# Designing a Minibinder for a Dietzia M23 Metallopeptidase

A surface that mixes charge and hydrophobicity poses a chemical problem: a binder must cover nonpolar groups without stranding the polar groups beside them. This site, on an M23 family metallopeptidase from Dietzia, sets leucine, phenylalanine and valine close to several arginines and an acidic stretch.

Target sequence: MSSPLPGPVSVSTPFDPPAQRWLPGHRGVDLAGTVLASVRAPADGTVLFAGAVGGRPVLSIDHGGGVRTTYEPVRATVRAGDPVIEGVEVGRLLAGHPGCPVEACLHWGARVTSGDPSGDDDDYVDPLSLLADSERPIRLKPTRPGDGAG

Starting minibinder: MKDIDINIMPDDKYKNGLRLHWVYGIVILNSGEVKLVLKEFYLSEIPTKYEIKRAKREIYNLALKLQ

Co-folded model of the target and the binder:
Amino acid sequence: MSSPLPGPVSVSTPFDPPAQRWLPGHRGVDLAGTVLASVRAPADGTVLFAGAVGGRPVLSIDHGGGVRTTYEPVRATVRAGDPVIEGVEVGRLLAGHPGCPVEACLHWGARVTSGDPSGDDDDYVDPLSLLADSERPIRLKPTRPGDGAG
Amino acid sequence: MKDIDINIMPDDKYKNGLRLHWVYGIVILNSGEVKLVLKEFYLSEIPTKYEIKRAKREIYNLALKLQ
């Protein structure tokens, strides 16, 4: 996958799932951006949903293999059922994500489903773990050596 | 029902120390039609795995009632 925002990845709130089911956590990553920044498909897929949920614009993409991604707050430029290709614009980033320290933040969620239609016990994954090494966040420390073999 | 994708989205509204979460299902019917099922839940600030599972079960059951 590639980054859904233009330019280098800048994390404002990291992926931090609860270590235990009774503890607080963060089930996606928040990326720093600018208002109306182009939001792009991180991989090929089909748009599952584009619309308001509780008054906030939400976009969701099915990438196949049980992998699905969500984006908030995003004014979609695509509609449910539309095919998307990696790198194609799917919407524009809006302001208003809670806790955002900059002009706008994109909440980017990734899930891997077991194929169970009930959605029982879906695993949240760090969306950054799905990025190619060249797309990873601006950091002083490299990721693990040799992790590009796959 | 062909498939469903169930998600949780927090809001900035609180009641009795619990946080509002919009729990919604993106339902793909056997016809290929896509529908939304949406319900409000007041859950822990960051929902526990147990709270998520219960909320998802409620959404799934609502989705089964779609034609």
């Amino acid at each position: 996958m590639s980054s859904p925002l233009p330019g280098p990845v800048s994390v404002s709130t990291p992926f931090d799932p609860p270590a235990q089911r009774w503890l607080p956590g963060h089930r996606g990553v928040d990326l720093a951006g600018t208002v109306l920044a182009s939001v792009r498909a991180p991989a090929d897929g089909t748009v599952l949903f584009a619309g308001a949920v509780g008054g906030r614009p939400v976009l969701s993409i099915d990438h196949g293999g049980g992998v699905r991604t969500t984006y908030e707050p995003v004014r979609a430029t695509v509609r449910a059922g539309d095919p998307v290709i990696e790198g194609v614009e799917v919407g524009r980033l809006l302001a208003g994500h809670p806790g955002c320290p900059v002009e706008a933040c994109l909440h980017w969620g990734a899930r891997v489903t077991s194929g169970d239609p009930s959605g029982d016990d879906d695993d949240y994954v760090d969306p950054l773990s799905l990025l190619a090494d060249s797309e990873r966040p601006i950091r002083l420390k490299p990721t693990r050596p040799g992790d590009g073999a796959g | 029902m062909k498939d469903i994708d169930i998600n949780i989205m927090p809001d900035d509204k609180y009641k009795n120390g619990l946080r509002l979460h919009w729990v919604y299902g993106i339902v793909i019917l056997n016809s290929g039609e896509v529908k939304l099922v949406l319900k409000e839940f007041y859950l822990s600030e960051i929902p526990t795995k147990y709270e998520i599972k219960r909320a998802k079960r409620e959404i799934y059951n609502l989705a089964l009632k779609l034609q």

Every structure and binding outcome here is computed rather than measured.

At the start, the binder's first strand runs along the target's arginines, with Asp3 pairing with Arg68 and Asp5 with Arg111. Its third and fourth strands cover target Leu48, Phe49 and Val53. Each variant is compared with the template, the best design up to that point.

## The loop and the sheet

Taken on its own, P47D appears to favor binding strongly in the prediction. Neither proline nor aspartate makes a steady target contact from this binder loop. Elsewhere, binder Lys56 gains a hydrogen bond to target Tyr124, and binder Ile46 leaves target Pro24. Removing proline's rigid ring may let the loop settle differently, but the contacts do not explain so large a gain. Asp47 enters the template.

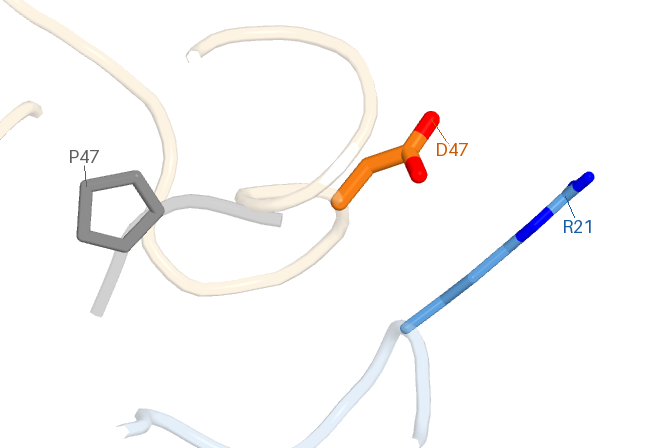
P47D near target Arg21, with the old binder laid onto the new pose; in the close-ups the old side chain is gray, the new one orange and target residues blue. Here and below, any dashes link polar atoms that lie close in one sampled model; only those that persist from model to model count as bonds in the text.

In the I26V variant, predicted recognition of the target is better. On the binder's third strand, valine rests against target Leu48 and Phe49 just as isoleucine does. Both are β-branched and suit a strand, so the smaller one may simply fit more comfortably. Val26 is carried forward.

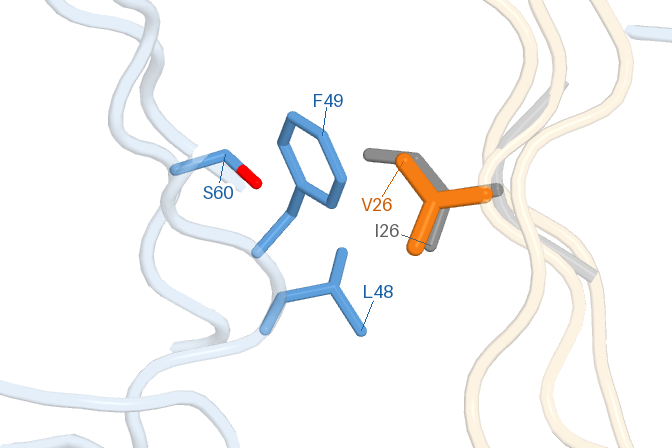
I26V with target Leu48, Phe49 and Ser60.

Together, N7Q and M9N seem to hurt predicted binding badly. In the template's first strand, Asn7 hydrogen-bonds to target Thr70 and Tyr124 and lies against Arg111, while Met9 covers target Val53, Arg56 and Glu72. The variant yields no reliable bound structure. Lengthening one side chain could misplace its amide, and making the other short and polar could forfeit packing, but their effects cannot be separated. Both are discarded.

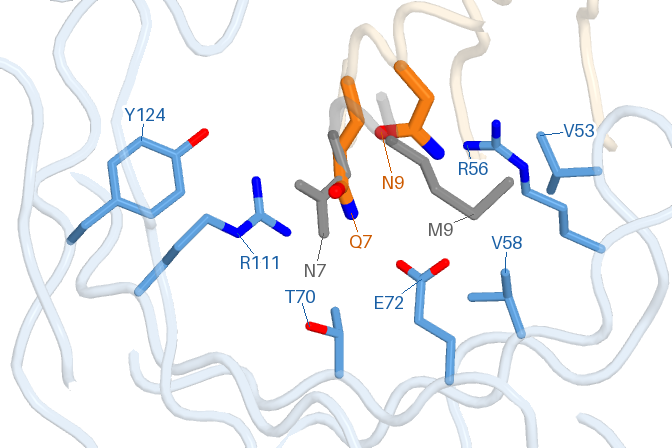
N7Q and M9N with target Val53, Arg56, Thr70, Glu72, Arg111 and Tyr124.

With L38Q and I46P, the binder is predicted to hold the target more firmly. On the fourth strand, Leu38 only grazes target Val53 and Gly54, whereas glutamine hydrogen-bonds to the Gly54 backbone, a natural partner for an amide. In the loop, Pro46 gives up isoleucine's contact with target Trp22.

Meanwhile, binder Leu36 reaches target Val53, and binder Asp47 forms a salt bridge with target Arg27, although it also nears the like-charged Asp121. Binder Lys56 loses its bond to target Tyr124, and binder Tyr60 leaves target Ser118. Neither substitution can be credited alone, and both join the template.

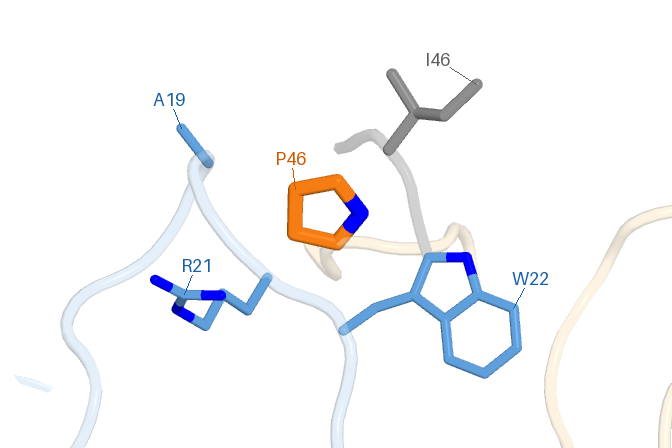
I46P with target Ala19, Arg21 and Trp22.

## The margins of the interface

Taken on its own, K35R appears to be binding-neutral in the model. Neither basic side chain on the fourth strand engages the target steadily. Binder Asn7 loses its hydrogen bond to target Thr70 at no evident cost, which cautions against blaming that loss in other variants. Lys35 stays.

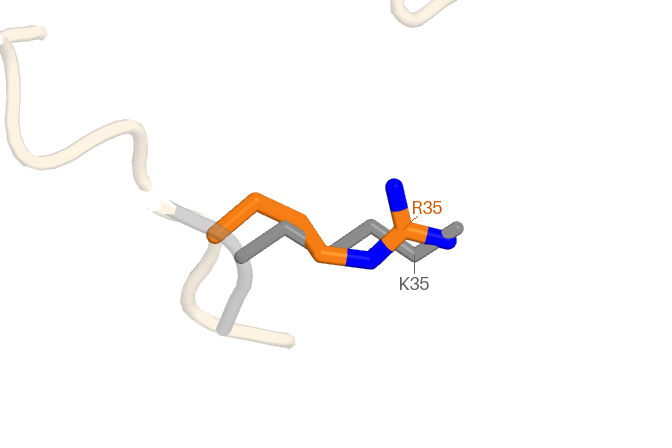
K35R, with no target residue close enough to draw.

In the P10D variant, predicted recognition is intact. This first-strand position keeps its backbone hydrogen bond to target Arg56, and aspartate adds a salt bridge to target Arg27. However, binder Lys49 loses its salt bridge to target Asp122, so gains and losses may cancel. The template keeps Pro10.

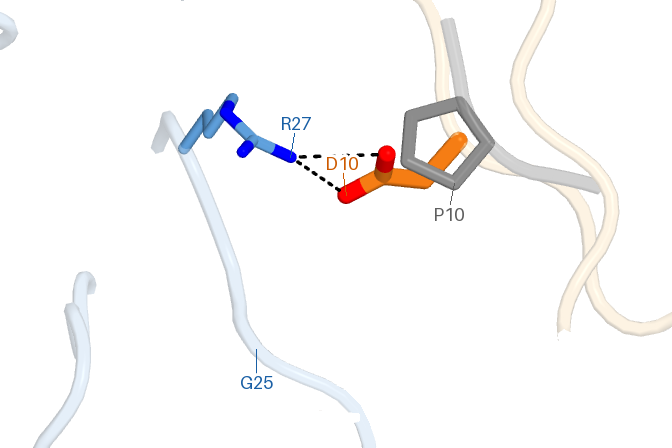
P10D with target Gly25 and Arg27.

The combined L36I and D47E change seems to hurt predicted binding. Binder Leu36 spans target Phe49 and Val53, but isoleucine, branching closer to the backbone, reaches only Phe49. Glu47 keeps the salt bridge to target Arg27 and avoids Asp121. Lost packing is a plausible cause, though neither substitution is tested alone. Neither is kept.

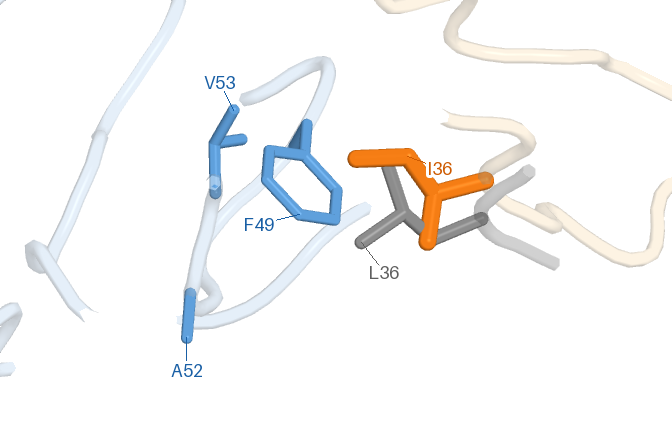
L36I with target Phe49, Ala52 and Val53.

## Contacts around the arginines

With D5G, the binder is expected to hold the target much less firmly. Asp5, on the first strand, lies against target Leu48 and Arg68 and forms salt bridges with Arg68 and Arg111. Glycine hardly reaches either arginine. The pose shifts, and binder Ile6 loses its backbone hydrogen bond to target Arg111, suggesting that a side chain here helps seat the strand. Asp5 stays.

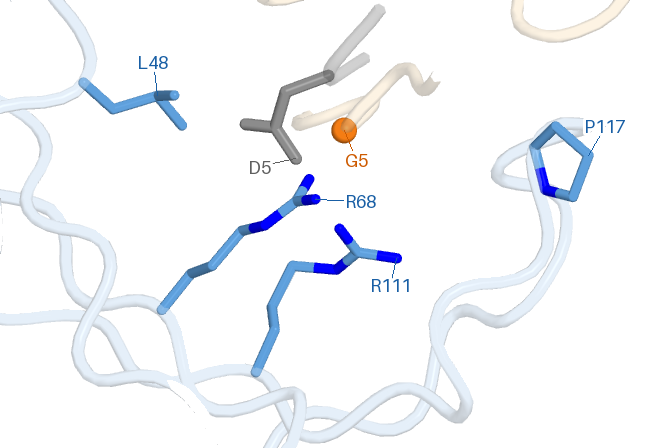
D5G with target Leu48, Arg68, Arg111 and Pro117.

Taken on its own, R19W appears to disfavor predicted binding strongly. On the third strand, Arg19 merely brushes target Pro24, while tryptophan settles against target Trp22. Yet binder Asp47 loses its salt bridge to target Arg27, and binder Asn7 leaves target Thr70 and Arg111. The bulky ring may make its contact at the expense of the wider fit, and it is not adopted.

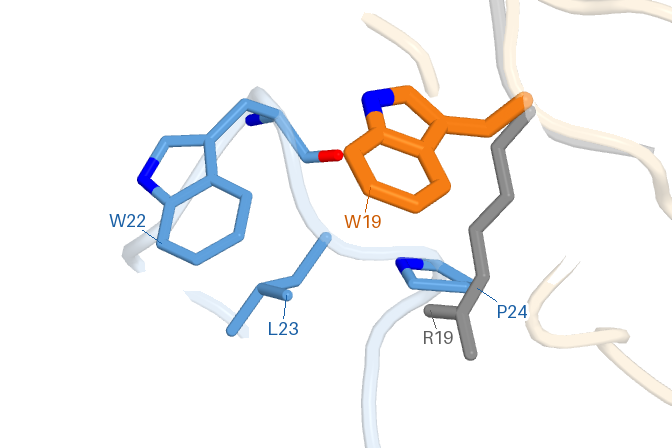
R19W with target Trp22, Leu23 and Pro24.

In the variant combining P10D and E45D, predicted recognition is about the same. Asp10 again pairs with target Arg27, and loop residue Asp45 meets target Pro24, where glutamate has no steady contact. Binder Asp12, Arg19 and Gln38 also gain hydrogen bonds to the target backbone. Such exposed bonds may offer little over bonds to water. The template is unchanged.

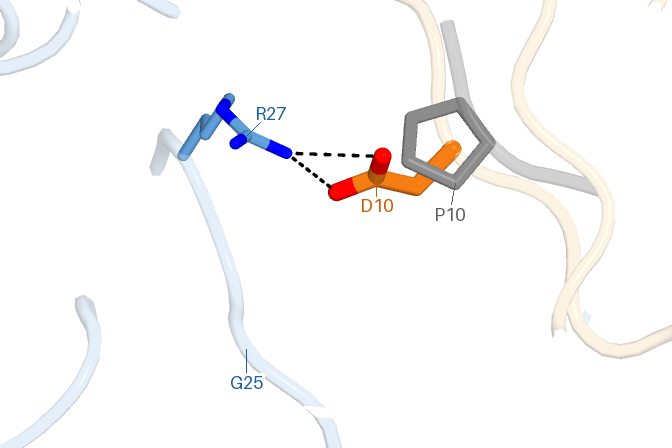
P10D with target Gly25 and Arg27.

The paired N30D and E45D change seems to do nothing to predicted binding. Binder loop position 30 has no steady contact with either side chain, and Asp45 only skims target Pro24. The added negative charge finds no partner, and neither substitution is retained.

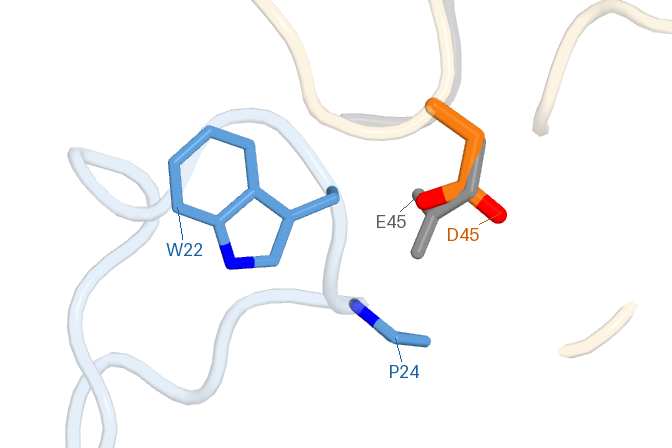
E45D with target Trp22 and Pro24.

With D5W, the binder is predicted to hold the target just as firmly. Both of aspartate's salt bridges disappear, but tryptophan spreads over target Leu48, Ser60, Arg68, Thr70 and Arg111. Binder Asn7 trades its hydrogen bonds to target Thr70 and Tyr124 for one to Arg111. Aromatic rings pack well against arginine, so broad contact may compensate for the missing charge. The template keeps Asp5.

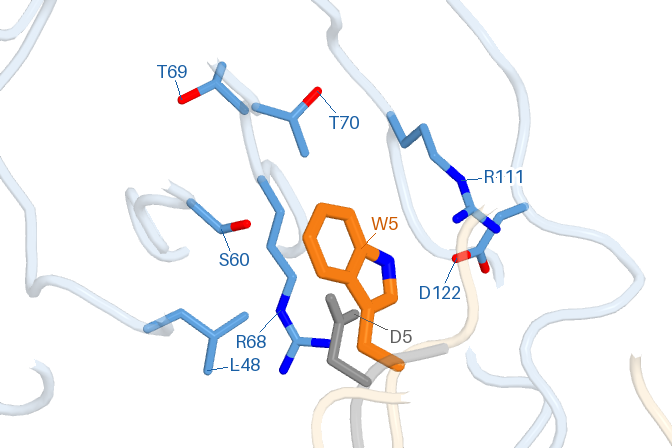
D5W with target Leu48, Ser60, Arg68, Thr70 and Arg111.

Taken on its own, D5E appears to disfavor binding strongly in the prediction. Glutamate preserves the salt bridges to target Arg68 and Arg111 but loses Leu48. Binder Asn7 leaves target Thr70 and Arg111, and binder Asp47 separates from target Arg27. Fit seems to matter more than charge at position 5: aspartate and tryptophan both touch Leu48, while glycine and glutamate do not. Glu5 is discarded.

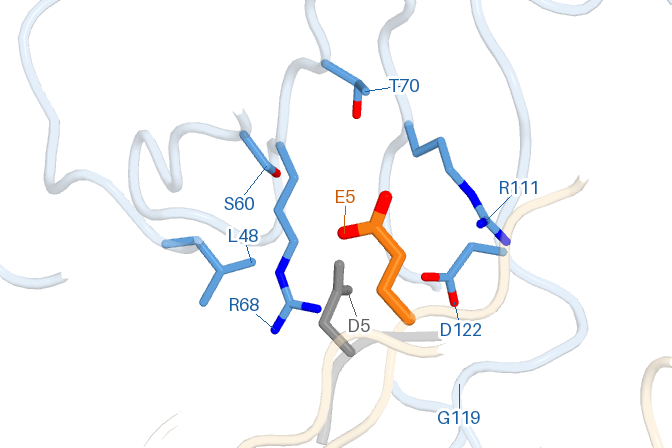
D5E with target Leu48, Arg68, Thr70 and Arg111.

## The loop and the strand faces

In the D47P variant, predicted recognition is far poorer. Restoring proline replaces the salt bridge to target Arg27 with a glancing contact on target Trp22, and binder Lys49 loses target Asp122. Aspartate's earlier advantage came without that Arg27 bridge, so loop shape probably matters alongside charge. Asp47 remains.

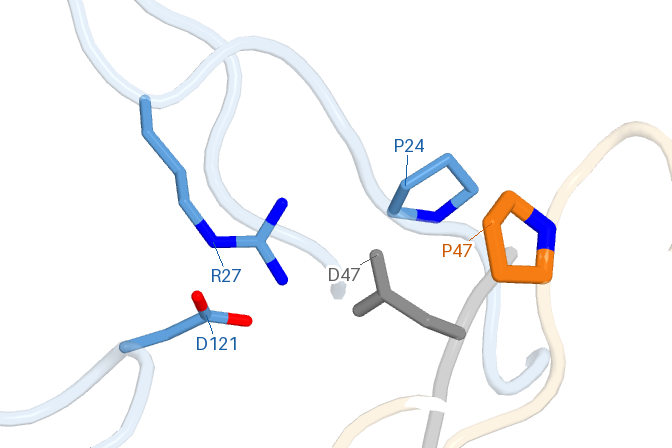
D47P with target Pro24, Arg27 and Asp121.

The V26A change seems to hurt predicted binding. Alanine still touches target Phe49 but no longer reaches Leu48, and the salt bridges from binder Asp47 and Lys49 disappear. Among the three sizes tried, valine appears large enough to cover both target residues without excess bulk. It stays.

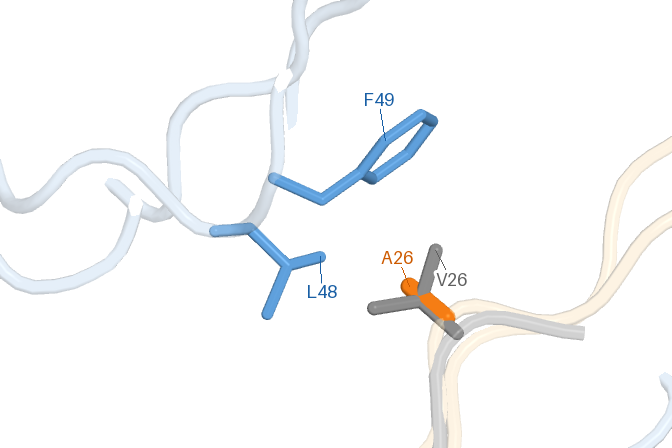
V26A with target Leu48 and Phe49.

With Y24K, the binder is expected to hold the target far less firmly. Tyr24, on the third strand, lies against target Val53, whereas the lysine variant gives no dependable pose. Replacing a ring with a flexible, charged chain probably suits this nonpolar patch poorly. Tyr24 is kept.

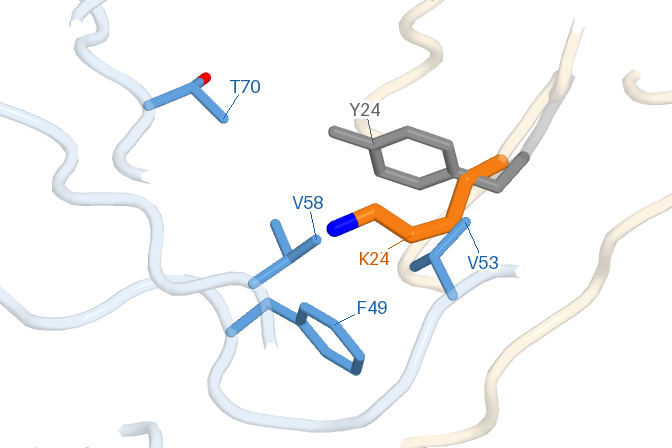
Y24K laid onto the earlier design's pose, with target Phe49, Val53, Val58 and Thr70.

Taken on its own, N7Y appears to disfavor predicted binding strongly. Tyrosine presses against target Thr70 and Arg111 but makes neither of asparagine's hydrogen bonds. The pose shifts, with binder Asp5 leaving target Leu48 and binder Asp47 leaving target Arg27. Both variants that enlarge position 7 fare badly, suggesting limited room, although only this one isolates it. Asn7 stays.

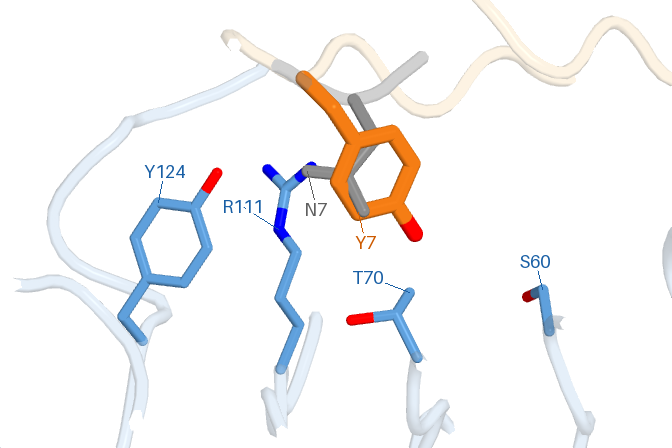
N7Y with target Ser60, Thr70, Arg111 and Tyr124.

## The whole interface

The best design carries I26V, L38Q, I46P and P47D. It is predicted to bind far better than the starting design, with a confidently modelled interface.

Final sequence: MKDIDINIMPDDKYKNGLRLHWVYGVVILNSGEVKLVQKEFYLSEPDTKYEIKRAKREIYNLALKLQ

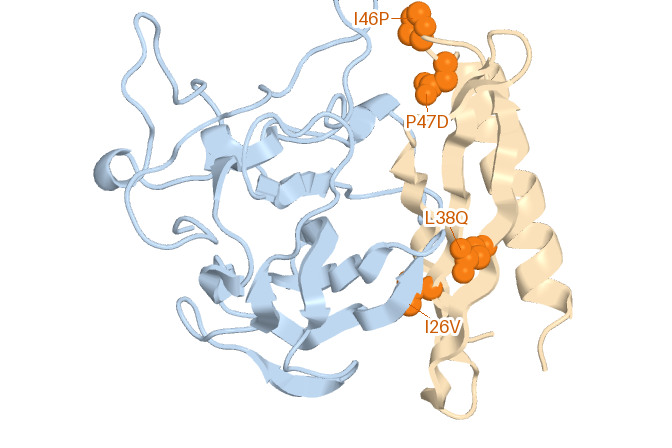
The final complex, with the target pale blue, the binder pale orange and the side chains that differ from the start as orange spheres.

The predictions favor a closely fitted first strand along the target's arginines. Binder position 5 suits aspartate, which pairs with target Arg68 and Arg111 while touching Leu48; tryptophan does about as well. Position 7 suits a small hydrogen-bonding amide. Binder Asp3 and Met9 also hold contacts along this strand, though neither is tested alone.

Over target Leu48, Phe49 and Val53, the predictions favor tyrosine at binder position 24, valine at 26 and, less certainly, leucine at 36. In the loop they favor aspartate at 47, facing target Arg27. Binder Gln38 and Pro46 are supported only as a pair.

The choices to avoid are glycine or glutamate at binder position 5, a bulky ring at 7 or 19, lysine at 24, alanine at 26 and proline at 47. Extra polar contacts at the margins bring no predicted gain in the variants that otherwise keep the fit.